# Mutating an antibody Fv against an ESAT-6-like protein

The target is an ESAT-6-like protein from Eubacteriales, or possibly one domain of it.

Target sequence: MNIKVDLTQLGETIKVYDTAVNDIKTAFSDLDSAINTLKSTDWKSGASRQYFSTYDDSWKQNMIRQQEILEHLKSCLEYARTEYEAVYGKVNTLGQNI

The site is a helical surface that mixes charged and polar side chains with a few hydrophobic ones. The binder is an antibody Fv.

Starting design: VH: QVQLQQSDAELVKPGASVKISCKASGYTFVFNEMHWVKQKPEQGLEWIGYINPLNGNTKYNEKFKGKATLTADKSSSTAYMQLNSLTSEDSAVYFCKMHNGRYWGQGTTLTVSS VL: DIVMTQSQKFMSTSLGNRVSVTCKASQNIIKKLAWFQQKPGQSPKTLIYSASNRRSGVPDRFTGSGSGTDFTLTINNVQSEDLAEYFCQQDYWPPLTFGGGTKLEIK

This is the structural model for those sequences.
């Protein structure tokens, strides 16, 4: 069985993943800033209180959890690349000594 | 309103260390990496590194590894940069900024002088 | 490292004119580029992020364009308060490097 690992393509995939994670985090930050701006306005009603409570207690907490997951998955990809690079280096070193 | 309030200017002797603070308000601190930037007079801007306040992870420009140490305190929404073994080459204005450069702190001037 | 080049260090123009500040990346950074304005004695201000997205509160006369390696900040109807230095920065891959800056002078 041939296992094909393209370390260059894995590195590029990690860059694309990192870029996408940063875009998602930027969107979360932009939304949070917009909500905070809206909280500072004179929109004070039963509807606005429920909206801000739902955001603070649900949506905001979900966004924090999503960021934790995304950062963890990124770390997993970086770890995998490091392990493949170590194995590839060992194979090349052994072949050269023979 | 998003605000990044940095600590006051510092005058220090060579060989000392300094810790510059950046207090964030107006957004959820853990949603955004805090970046640090160096600017010397008549020179360009240099990226020092960032800290992710959610998990404490850091990334440094290789030029500043060993010089700068980035930390964050979630409870006070404050990021810190410690600069060690100061020399005259470290005299500069230092900025904190949010990721993607949306908001910048006002800058902290560091003067390293005998 | 990704090198960001602003080939013009100085530009001079008159009120009401259109001016274009250019920034070139040494490799494809897709649209991960920001533009900053810095007036003397002040901290930088973000004008444009993600190559073309204007930050809230930035006048419509500032527009960003480009992708890949070639980026442009266009200032239409230049005003006296636009006297500043303009920097680009890539936020695609660390180290997150800046351009050398372009100083805009108003005659």
């Amino acid at each position: 069985m041939n296992i094909k690992v393209d370390l260059t393509q894995l590195g590029e995939t990690i860059k694309v993943y990192d870029t996408a994670v940063n875009d998602i985090k930027t969107a979360f930050s932009d939304l949070d800033s917009a909500i905070n701006t809206l909280k500072s306005t004179d929109w004070k009603s039963g509807a606005s209180r429920q909206y801000f409570s739902t955001y603070d207690d649900s949506w905001k907490q979900n966004m924090i959890r999503q960021q934790e997951i995304l950062e963890h998955l990124k770390s997993c990809l970086e770890y995998a690349r490091t392990e493949y690079e170590a194995v590839y280096g060992k194979v090349n070193t052994l072949g050269q000594n023979i | 309103q998003v605000q990044l309030q940095q600590s006051d200017a510092e005058l220090v002797k060579p060989g000392a260390s300094v810790k510059i603070s950046c207090k964030a308000s107006g957004y959820t601190f853990v949603f955004n990496e805090m970046h640090w930037v160096k600017q010397k007079p008549e020179q360009g801007l240099e990226w020092i590194g960032y800290i992710n306040p959610l998990n404490g992870n850091t990334k440094y420009n290789e030029k500043f590894k060993g010089k700068a140490t980035l930390t964050a305190d979630k409870s006070s929404s404050t990021a810190y940069m410690q600069l060690n073994s100061l020399t005259s080459e470290d005299s500069a204005v230092y900025f904190c900024k949010m990721h993607n450069g949306r908001y910048w702190g006002q800058g902290t001037t560091l003067t390293v002088s005998s | 490292d990704i090198v960001m080049t602003q080939s013009q260090k100085f530009m001079s123009t008159s009120l009401g004119n259109r001016v274009s500040v250019t920034c070139k990346a040494s490799q494809n950074i897709i649209k991960k580029l920001a533009w900053f304005q810095q007036k003397p004695g002040q901290s930088p201000k973000t004008l444009i992020y993600s190559a073309s997205n204007r930050r809230s509160g930035v006048p419509d006369r500032f527009t960003g364009s480009g992708s890949g390696t070639d980026f442009t900040l266009t200032i239409n109807n230049v005003q006296s308060e636009d006297l500043a230095e303009y920097f680009c920065q890539q936020d695609y891959w660390p180290p997150l490097t800046f351009g050398g800056g372009t100083k805009l002078e108003i005659k």

All structures and outcomes here are computed, with none measured in an experiment. Numbering is sequential along each chain, rather than following an antibody scheme. Binder residues are labelled heavy or light, and all others belong to the target. Each mutant is built on and compared with the current lead, initially the starting design.

## Mutant 1

What happens with leucine in place of heavy Asn52 and lysine in place of heavy Arg102? The asparagine hydrogen-bonds to Glu71, and the arginine forms a salt bridge with Asp30.

Result: Predicted affinity is lower. Lysine keeps the bridge, and heavy Phe31 gains a backbone hydrogen bond to Gln67. Leucine only rests against Glu71, so depriving that carboxylate of a polar partner may be the cost.

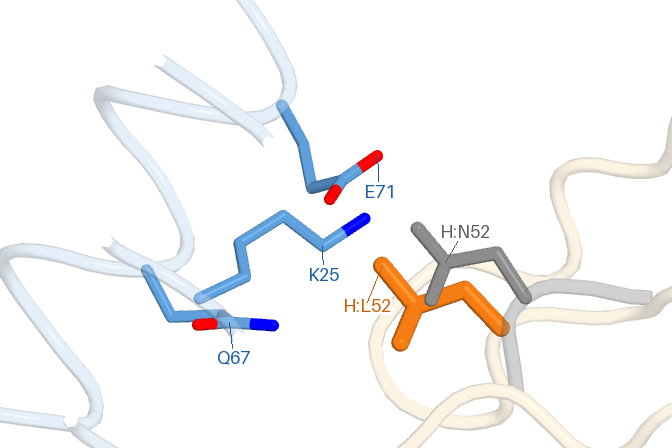
Leucine in place of heavy Asn52 near target Glu71, with the old side chain gray, the new one orange and target residues blue. Throughout, dashed lines are the polar contacts of just the one model drawn; the text goes by what most predictions agree on, which may be fewer bonds.

## Mutant 2

What about aspartate in place of heavy Thr28, heavy Asn55 and light Trp93, with tyrosine in place of heavy Phe31? The threonine hydrogen-bonds to Asp32 and Lys60, the asparagine grazes Glu71, and the tryptophan lies against Lys15 and Asp18. The phenylalanine contacts Phe28, Asp32, Met63, Ile64 and Gln67.

Result: The mutant comes out far behind in the prediction, with no reliable placement on the target. Three new negative charges near acidic residues could cause repulsion.

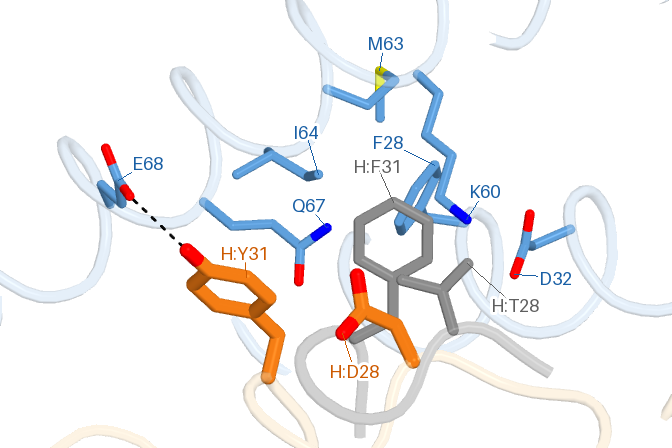
Tyrosine in place of heavy Phe31 and aspartate in place of heavy Thr28, near target Phe28, Asp32 and Lys60.

## Mutant 3

How does the design fare with aspartate in place of heavy Val30, proline in place of heavy Leu54, and tyrosine in place of heavy Phe31 and light Trp93? The valine touches Ile64, the leucine meets Gln67 and Glu68, and the aromatics sit as just described.

Result: By the model, it is much less likely to bind. Its position is uncertain, though a charge beside hydrophobic Ile64 and a proline constraining CDR-H2 are plausible liabilities.

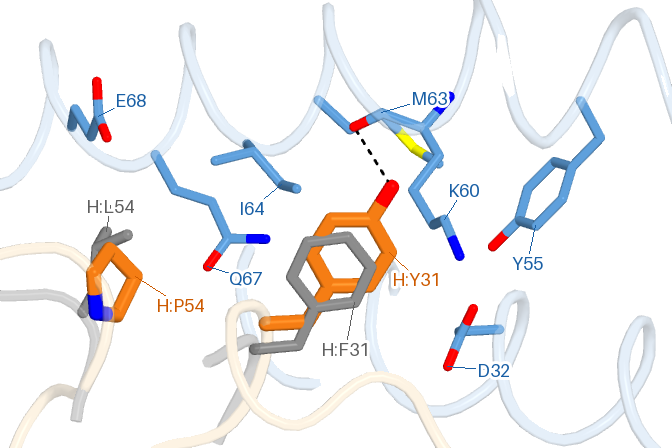
Tyrosine in place of heavy Phe31 and proline in place of heavy Leu54, near target Ile64, Gln67 and Glu68.

## Mutant 4

What follows from isoleucine in place of heavy Thr28 and phenylalanine in place of light Ile30? The threonine bonds to Asp32 and Lys60, while light Ile30 brushes Thr19.

Result: The predicted effect is negative, and no dependable complex emerges. Isoleucine lacks threonine's hydrogen-bonding hydroxyl, which may contribute.

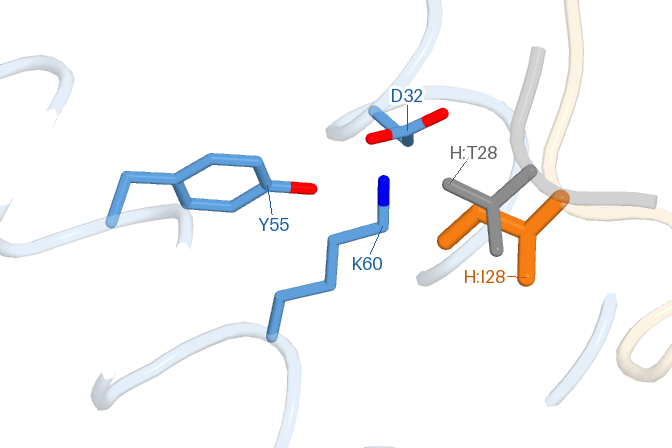
Isoleucine in place of heavy Thr28, near target Asp32 and Lys60.

## Mutant 5

What about tyrosine in place of heavy Phe31 and lysine in place of heavy Arg102? The ring covers the hydrophobic patch of Phe28, Met63 and Ile64, and the arginine pairs with Asp30.

Result: Predicted affinity is lower, with the binder's orientation unresolved. The added hydroxyl may suit that patch poorly, although it is not tested alone.

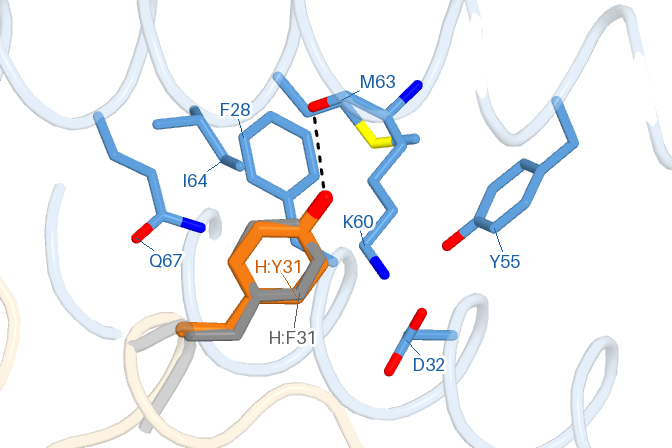
Tyrosine in place of heavy Phe31, near target Phe28, Met63 and Ile64.

## Mutant 6

What happens with tyrosine in place of heavy Gly26 and heavy Arg102, phenylalanine in place of heavy Tyr50, and threonine in place of heavy His99? The arginine bridges to Asp30, while the original glycine, tyrosine and histidine skim Asn36, Lys74 and Asn22, respectively.

Result: This combination falls far behind in the prediction and cannot be placed reliably. The lost positive charge or altered loop shapes could be responsible.

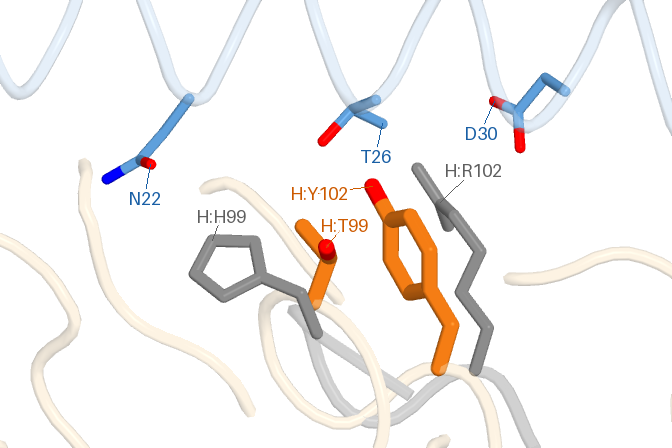
Tyrosine in place of heavy Arg102 and threonine in place of heavy His99, near target Asn22, Thr26 and Asp30.

## Mutant 7

What comes of leucine in place of heavy Phe31 and lysine in place of heavy Leu54? The former position sits on the hydrophobic patch, the latter against Gln67 and Glu68.

Result: Predicted affinity is higher, and this becomes the current lead. Heavy Leu31 touches Ser29 and Asp32 and makes a backbone hydrogen bond to Gln67. Heavy Lys54 still meets Glu68, hydrogen-bonds to Gln67 and forms a salt bridge with Glu71. A positive charge plausibly suits this acidic stretch despite nearby Lys25, but either mutation could supply the gain.

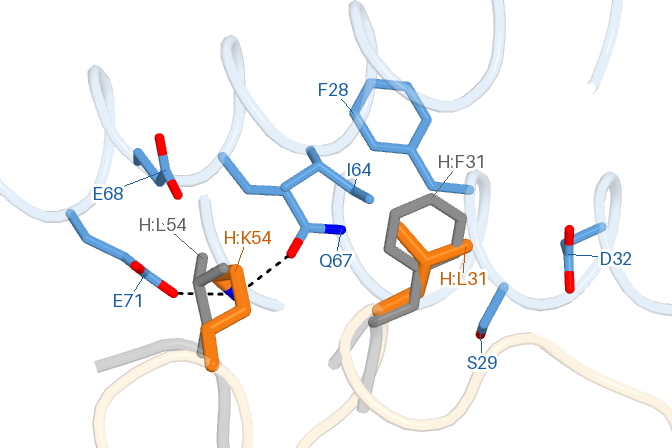
Leucine in place of heavy Phe31 and lysine in place of heavy Leu54, near target Ser29, Gln67 and Glu71.

## Mutant 8

What about arginine in place of heavy Asn52, valine in place of heavy Lys54, threonine in place of heavy Arg102 and tryptophan in place of light Tyr92? The first two positions engage Glu71, the third Asp30, and the last Lys15 and Thr19.

Result: The predicted effect is strongly negative. The binder shifts, and the tryptophan reaches Arg81. Heavy Arg52 bridges to Glu71 and Glu78 but approaches Lys25 and Lys74. Repulsion there, plus the salt bridges lost at heavy positions 54 and 102, may outweigh the new contacts.

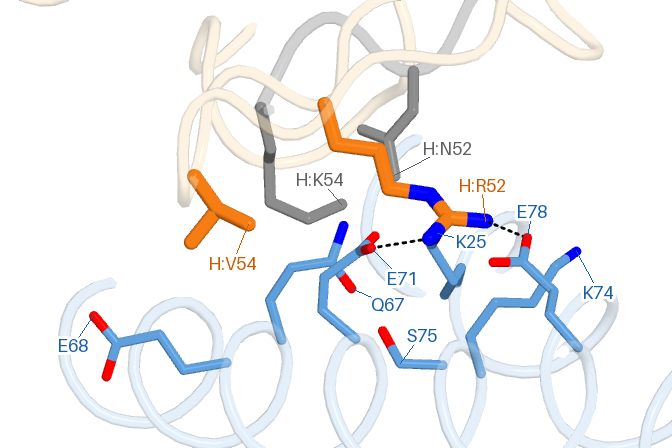
Valine in place of heavy Lys54 and arginine in place of heavy Asn52, near target Lys25, Glu71, Lys74 and Glu78.

## Mutant 9

How does the design respond to tyrosine in place of heavy Asn57 and phenylalanine in place of light Tyr92? The asparagine has no consistent partner, and light Tyr92 rests on Lys15 and Thr19.

Result: Binding is much less likely, by the model. There is no trustworthy structure to show why.

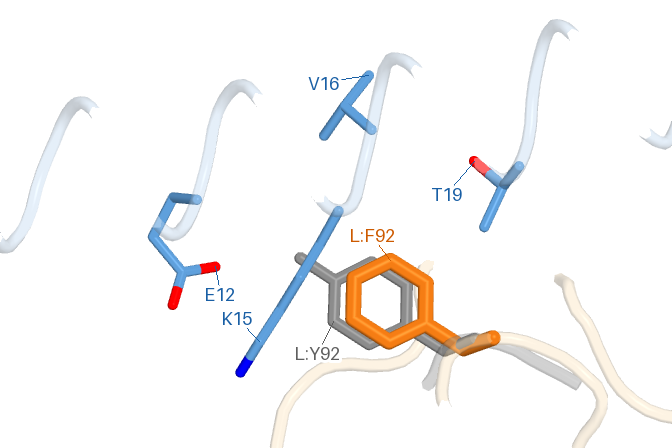
Phenylalanine in place of light Tyr92, near target Lys15 and Thr19.

## Mutant 10

What happens with methionine in place of heavy Leu31 and serine in place of light Tyr92? The leucine meets Ser29, Asp32 and Gln67, and the tyrosine Lys15 and Thr19.

Result: The pair comes out behind in the prediction. Methionine reaches Phe28, Met63 and Ile64, but neighboring CDR-H1 residues lose their contacts with Asn36, Ser33 and Ile64, and serine holds no lasting contact. Those losses probably outweigh the extra packing.

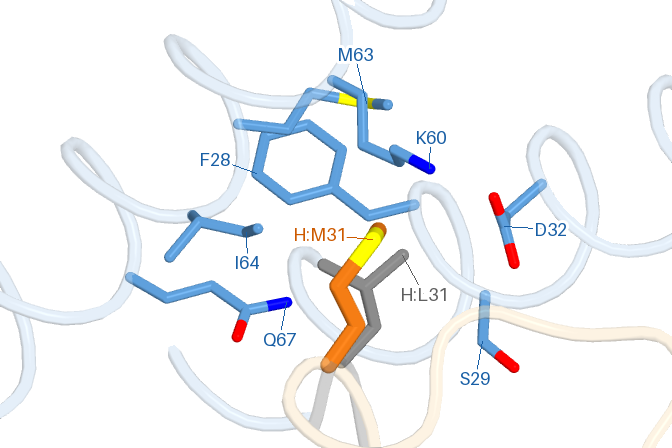
Methionine in place of heavy Leu31, near target Phe28, Met63 and Ile64.

## Mutant 11

What about leucine in place of heavy Tyr50, arginine in place of light Lys32, and tyrosine in place of light Trp93 and light Leu96? The lysine touches Thr19 and pairs with Asp23, the tryptophan covers Lys15 and Asp18, and the other two lack stable contacts.

Result: The predicted effect is positive, so all four mutations carry forward. Arginine preserves the lysine's contacts, light Tyr93 keeps Lys15, and light Tyr96 grazes Asp18 and Asn22. Heavy Leu50 stays unengaged, while heavy Leu31 gains Phe28. The overall fit may improve, but the contacts single out no cause.

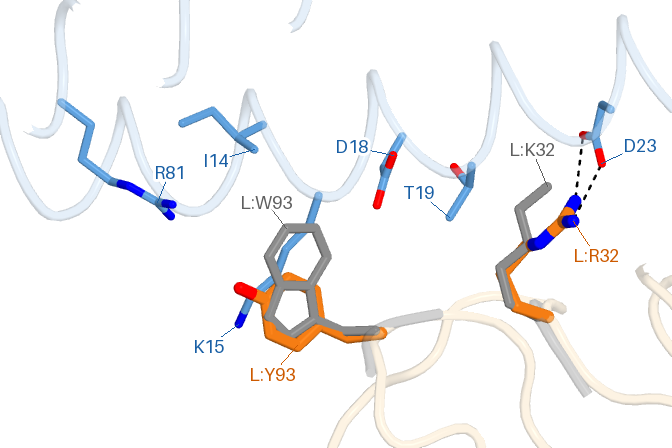
Arginine in place of light Lys32 and tyrosine in place of light Trp93, near target Lys15, Thr19 and Asp23.

## Mutant 12

What follows from lysine in place of heavy Arg102 and phenylalanine in place of light Tyr92? The arginine bridges to Asp30, and the tyrosine now hydrogen-bonds to Glu12 while touching Lys15.

Result: This mutant comes out ahead in the prediction and becomes the current lead. The new lysine has no firm partner, and phenylalanine keeps only Lys15. Elsewhere, heavy Asn32 shifts its packing from Ser29 to Lys25, and heavy Lys59 gains a salt bridge with Asp18, which may compensate. Both mutations appear in earlier losing mutants, so their context seems to matter.

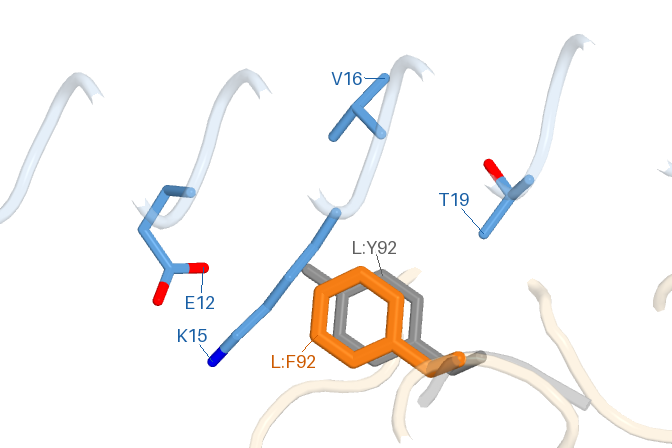
Phenylalanine in place of light Tyr92, near target Glu12 and Lys15.

## Mutant 13

What happens with aspartate in place of heavy Glu33 and threonine in place of light Pro94? The glutamate pairs with Lys25 and lies near Glu71, while the proline has no regular contact.

Result: By the model, binding is more likely, and both mutations join the current lead. The shorter aspartate keeps the Lys25 bridge without crowding Glu71, probably easing repulsion. Threonine remains unengaged, though it could affect loop shape.

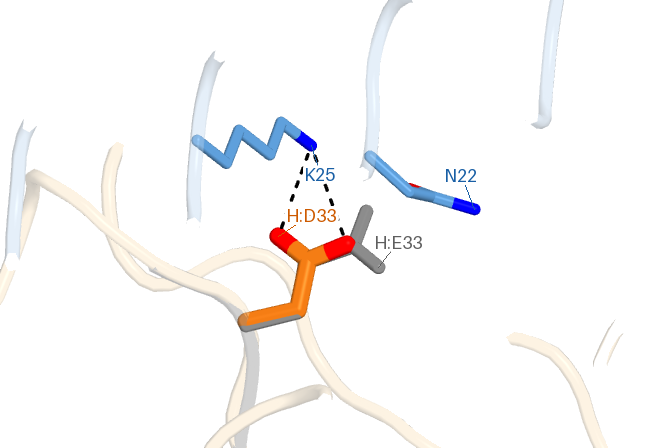
Aspartate in place of heavy Glu33, near target Asn22 and Lys25.

## Mutant 14

What about leucine in place of heavy Tyr27, arginine in place of heavy Thr28, isoleucine in place of heavy Leu31 and phenylalanine in place of light Tyr49? Heavy Tyr27 skims the helix around Ser33, the threonine bonds to Asp32 and Lys60, and heavy Leu31 meets Phe28, Ser29, Asp32 and Gln67. Light Tyr49 lacks a consistent partner.

Result: Predicted affinity is much lower, and the arrangement is uncertain. Arginine may be too bulky or be repelled by Lys60, though any of the four could contribute.

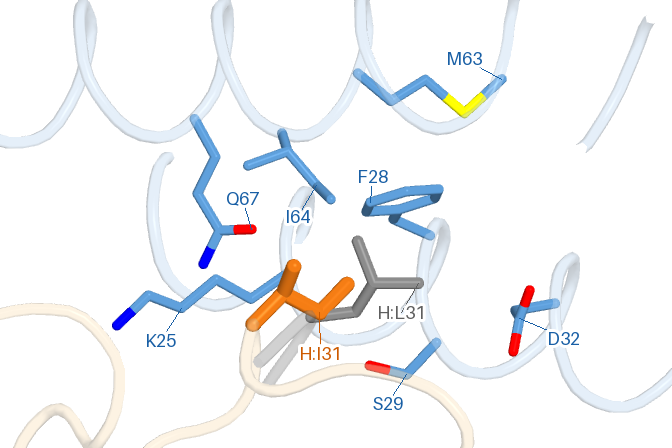
Isoleucine in place of heavy Leu31, near target Phe28, Ser29 and Asp32.

## Mutant 15

What comes of tyrosine in place of heavy Thr28 and glycine in place of light Tyr49? The threonine links Asp32 and Lys60, while the framework tyrosine has no stable target contact.

Result: The predicted effect is strongly negative, with no credible placement. A large ring may not fit where threonine does, and glycine could loosen the framework.

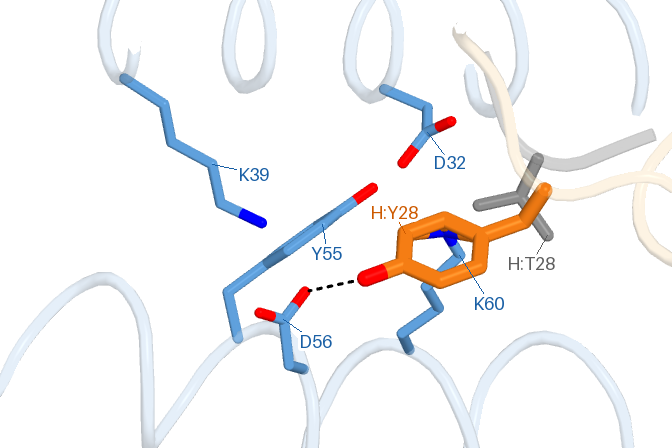
Tyrosine in place of heavy Thr28, near target Asp32 and Lys60.

## Mutant 16

How does the design fare with aspartate in place of heavy Asn32 and leucine in place of light Phe92? The asparagine touches Lys25 and hydrogen-bonds to Ser29, and the phenylalanine rests on Lys15.

Result: Predicted affinity is about the same, so the current lead stands. Leucine keeps Lys15, while aspartate loses the Ser29 bond. Light Arg32 trades Asp23 for Asp18 and bonds to Thr19, and heavy Asn100 replaces heavy His99 in bonding to Thr26. These exchanges seem to balance.

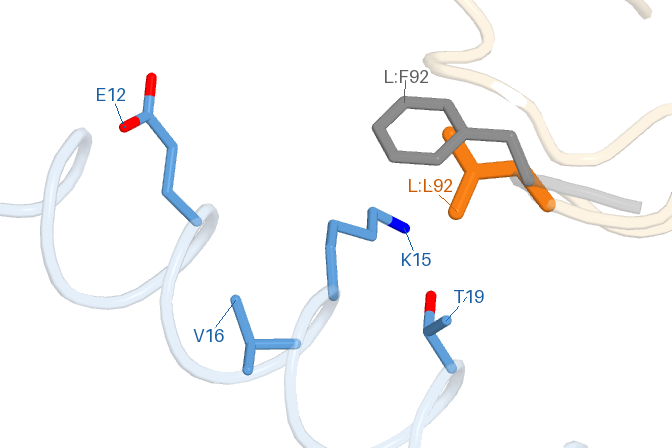
Leucine in place of light Phe92, near target Lys15.

## Mutant 17

What happens with asparagine in place of heavy Asp33 and tyrosine in place of light Asp91? The first aspartate bridges to Lys25, and the second brushes Thr19.

Result: The mutant comes out far behind in the prediction. Asparagine touches Lys25 without a salt bridge, and tyrosine finds no lasting partner. Heavy Lys54 switches from Glu71 to Glu68 and loses its Gln67 bond. Removing the charge opposite Lys25 is a likely cause, though it is not isolated.

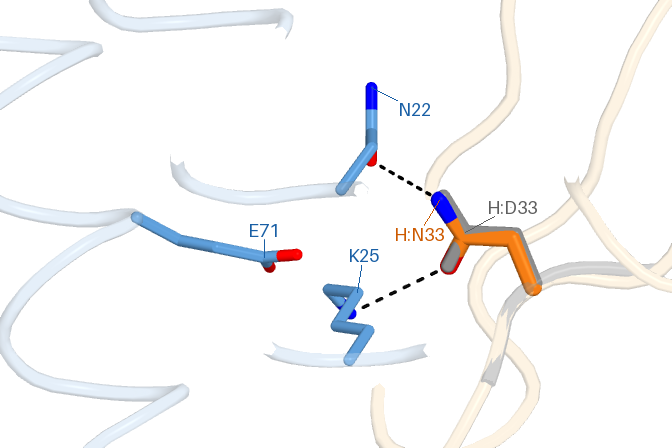
Asparagine in place of heavy Asp33, near target Lys25 and Glu71.

## What does this target want from a binder?

The best design is mutant 13, which also carries the mutations of mutants 7, 11 and 12. Its predicted affinity is far higher than the starting design's, and its interface is modelled with confidence.

Final design: VH: QVQLQQSDAELVKPGASVKISCKASGYTFVLNDMHWVKQKPEQGLEWIGLINPKNGNTKYNEKFKGKATLTADKSSSTAYMQLNSLTSEDSAVYFCKMHNGKYWGQGTTLTVSS VL: DIVMTQSQKFMSTSLGNRVSVTCKASQNIIKRLAWFQQKPGQSPKTLIYSASNRRSGVPDRFTGSGSGTDFTLTINNVQSEDLAEYFCQQDFYTPYTFGGGTKLEIK

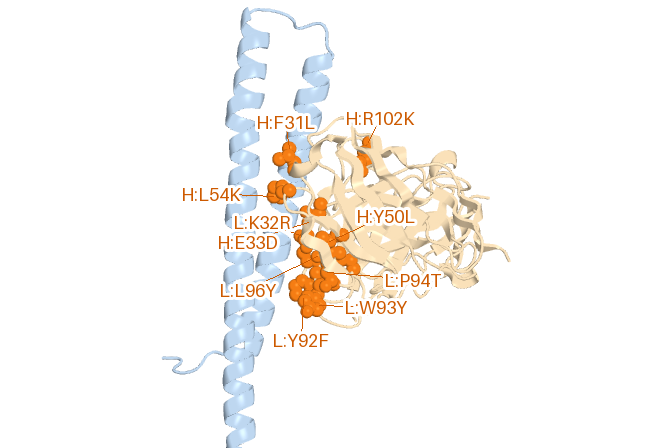
The final complex, with the target pale blue, the binder pale orange and side chains that differ from the start as orange spheres.

The predictions favor a CDR-H1 that spans the helices. Small, polar heavy Thr28 bonds to Asp32 and Lys60, aliphatic heavy Val30 and heavy Leu31 meet Ile64 and Phe28, and the short acid heavy Asp33 pairs with Lys25. In CDR-H2, they favor a hydrogen-bond donor and a positive charge facing Glu71, supplied by heavy Asn52 and heavy Lys54.

On the light chain, the preferred design sets light Arg32 against Asp23 and light Arg55 against Asp30. Light Phe92 and light Tyr93 lie along Lys15, and leucine appears tolerated at light position 92.

The predictions disfavor mutants that replace heavy Thr28, put tyrosine at heavy position 31, neutralize heavy Asp33, replace heavy Asn52 or shrink light position 92 to serine. Because every mutant combines mutations, each preference for a single position remains an inference.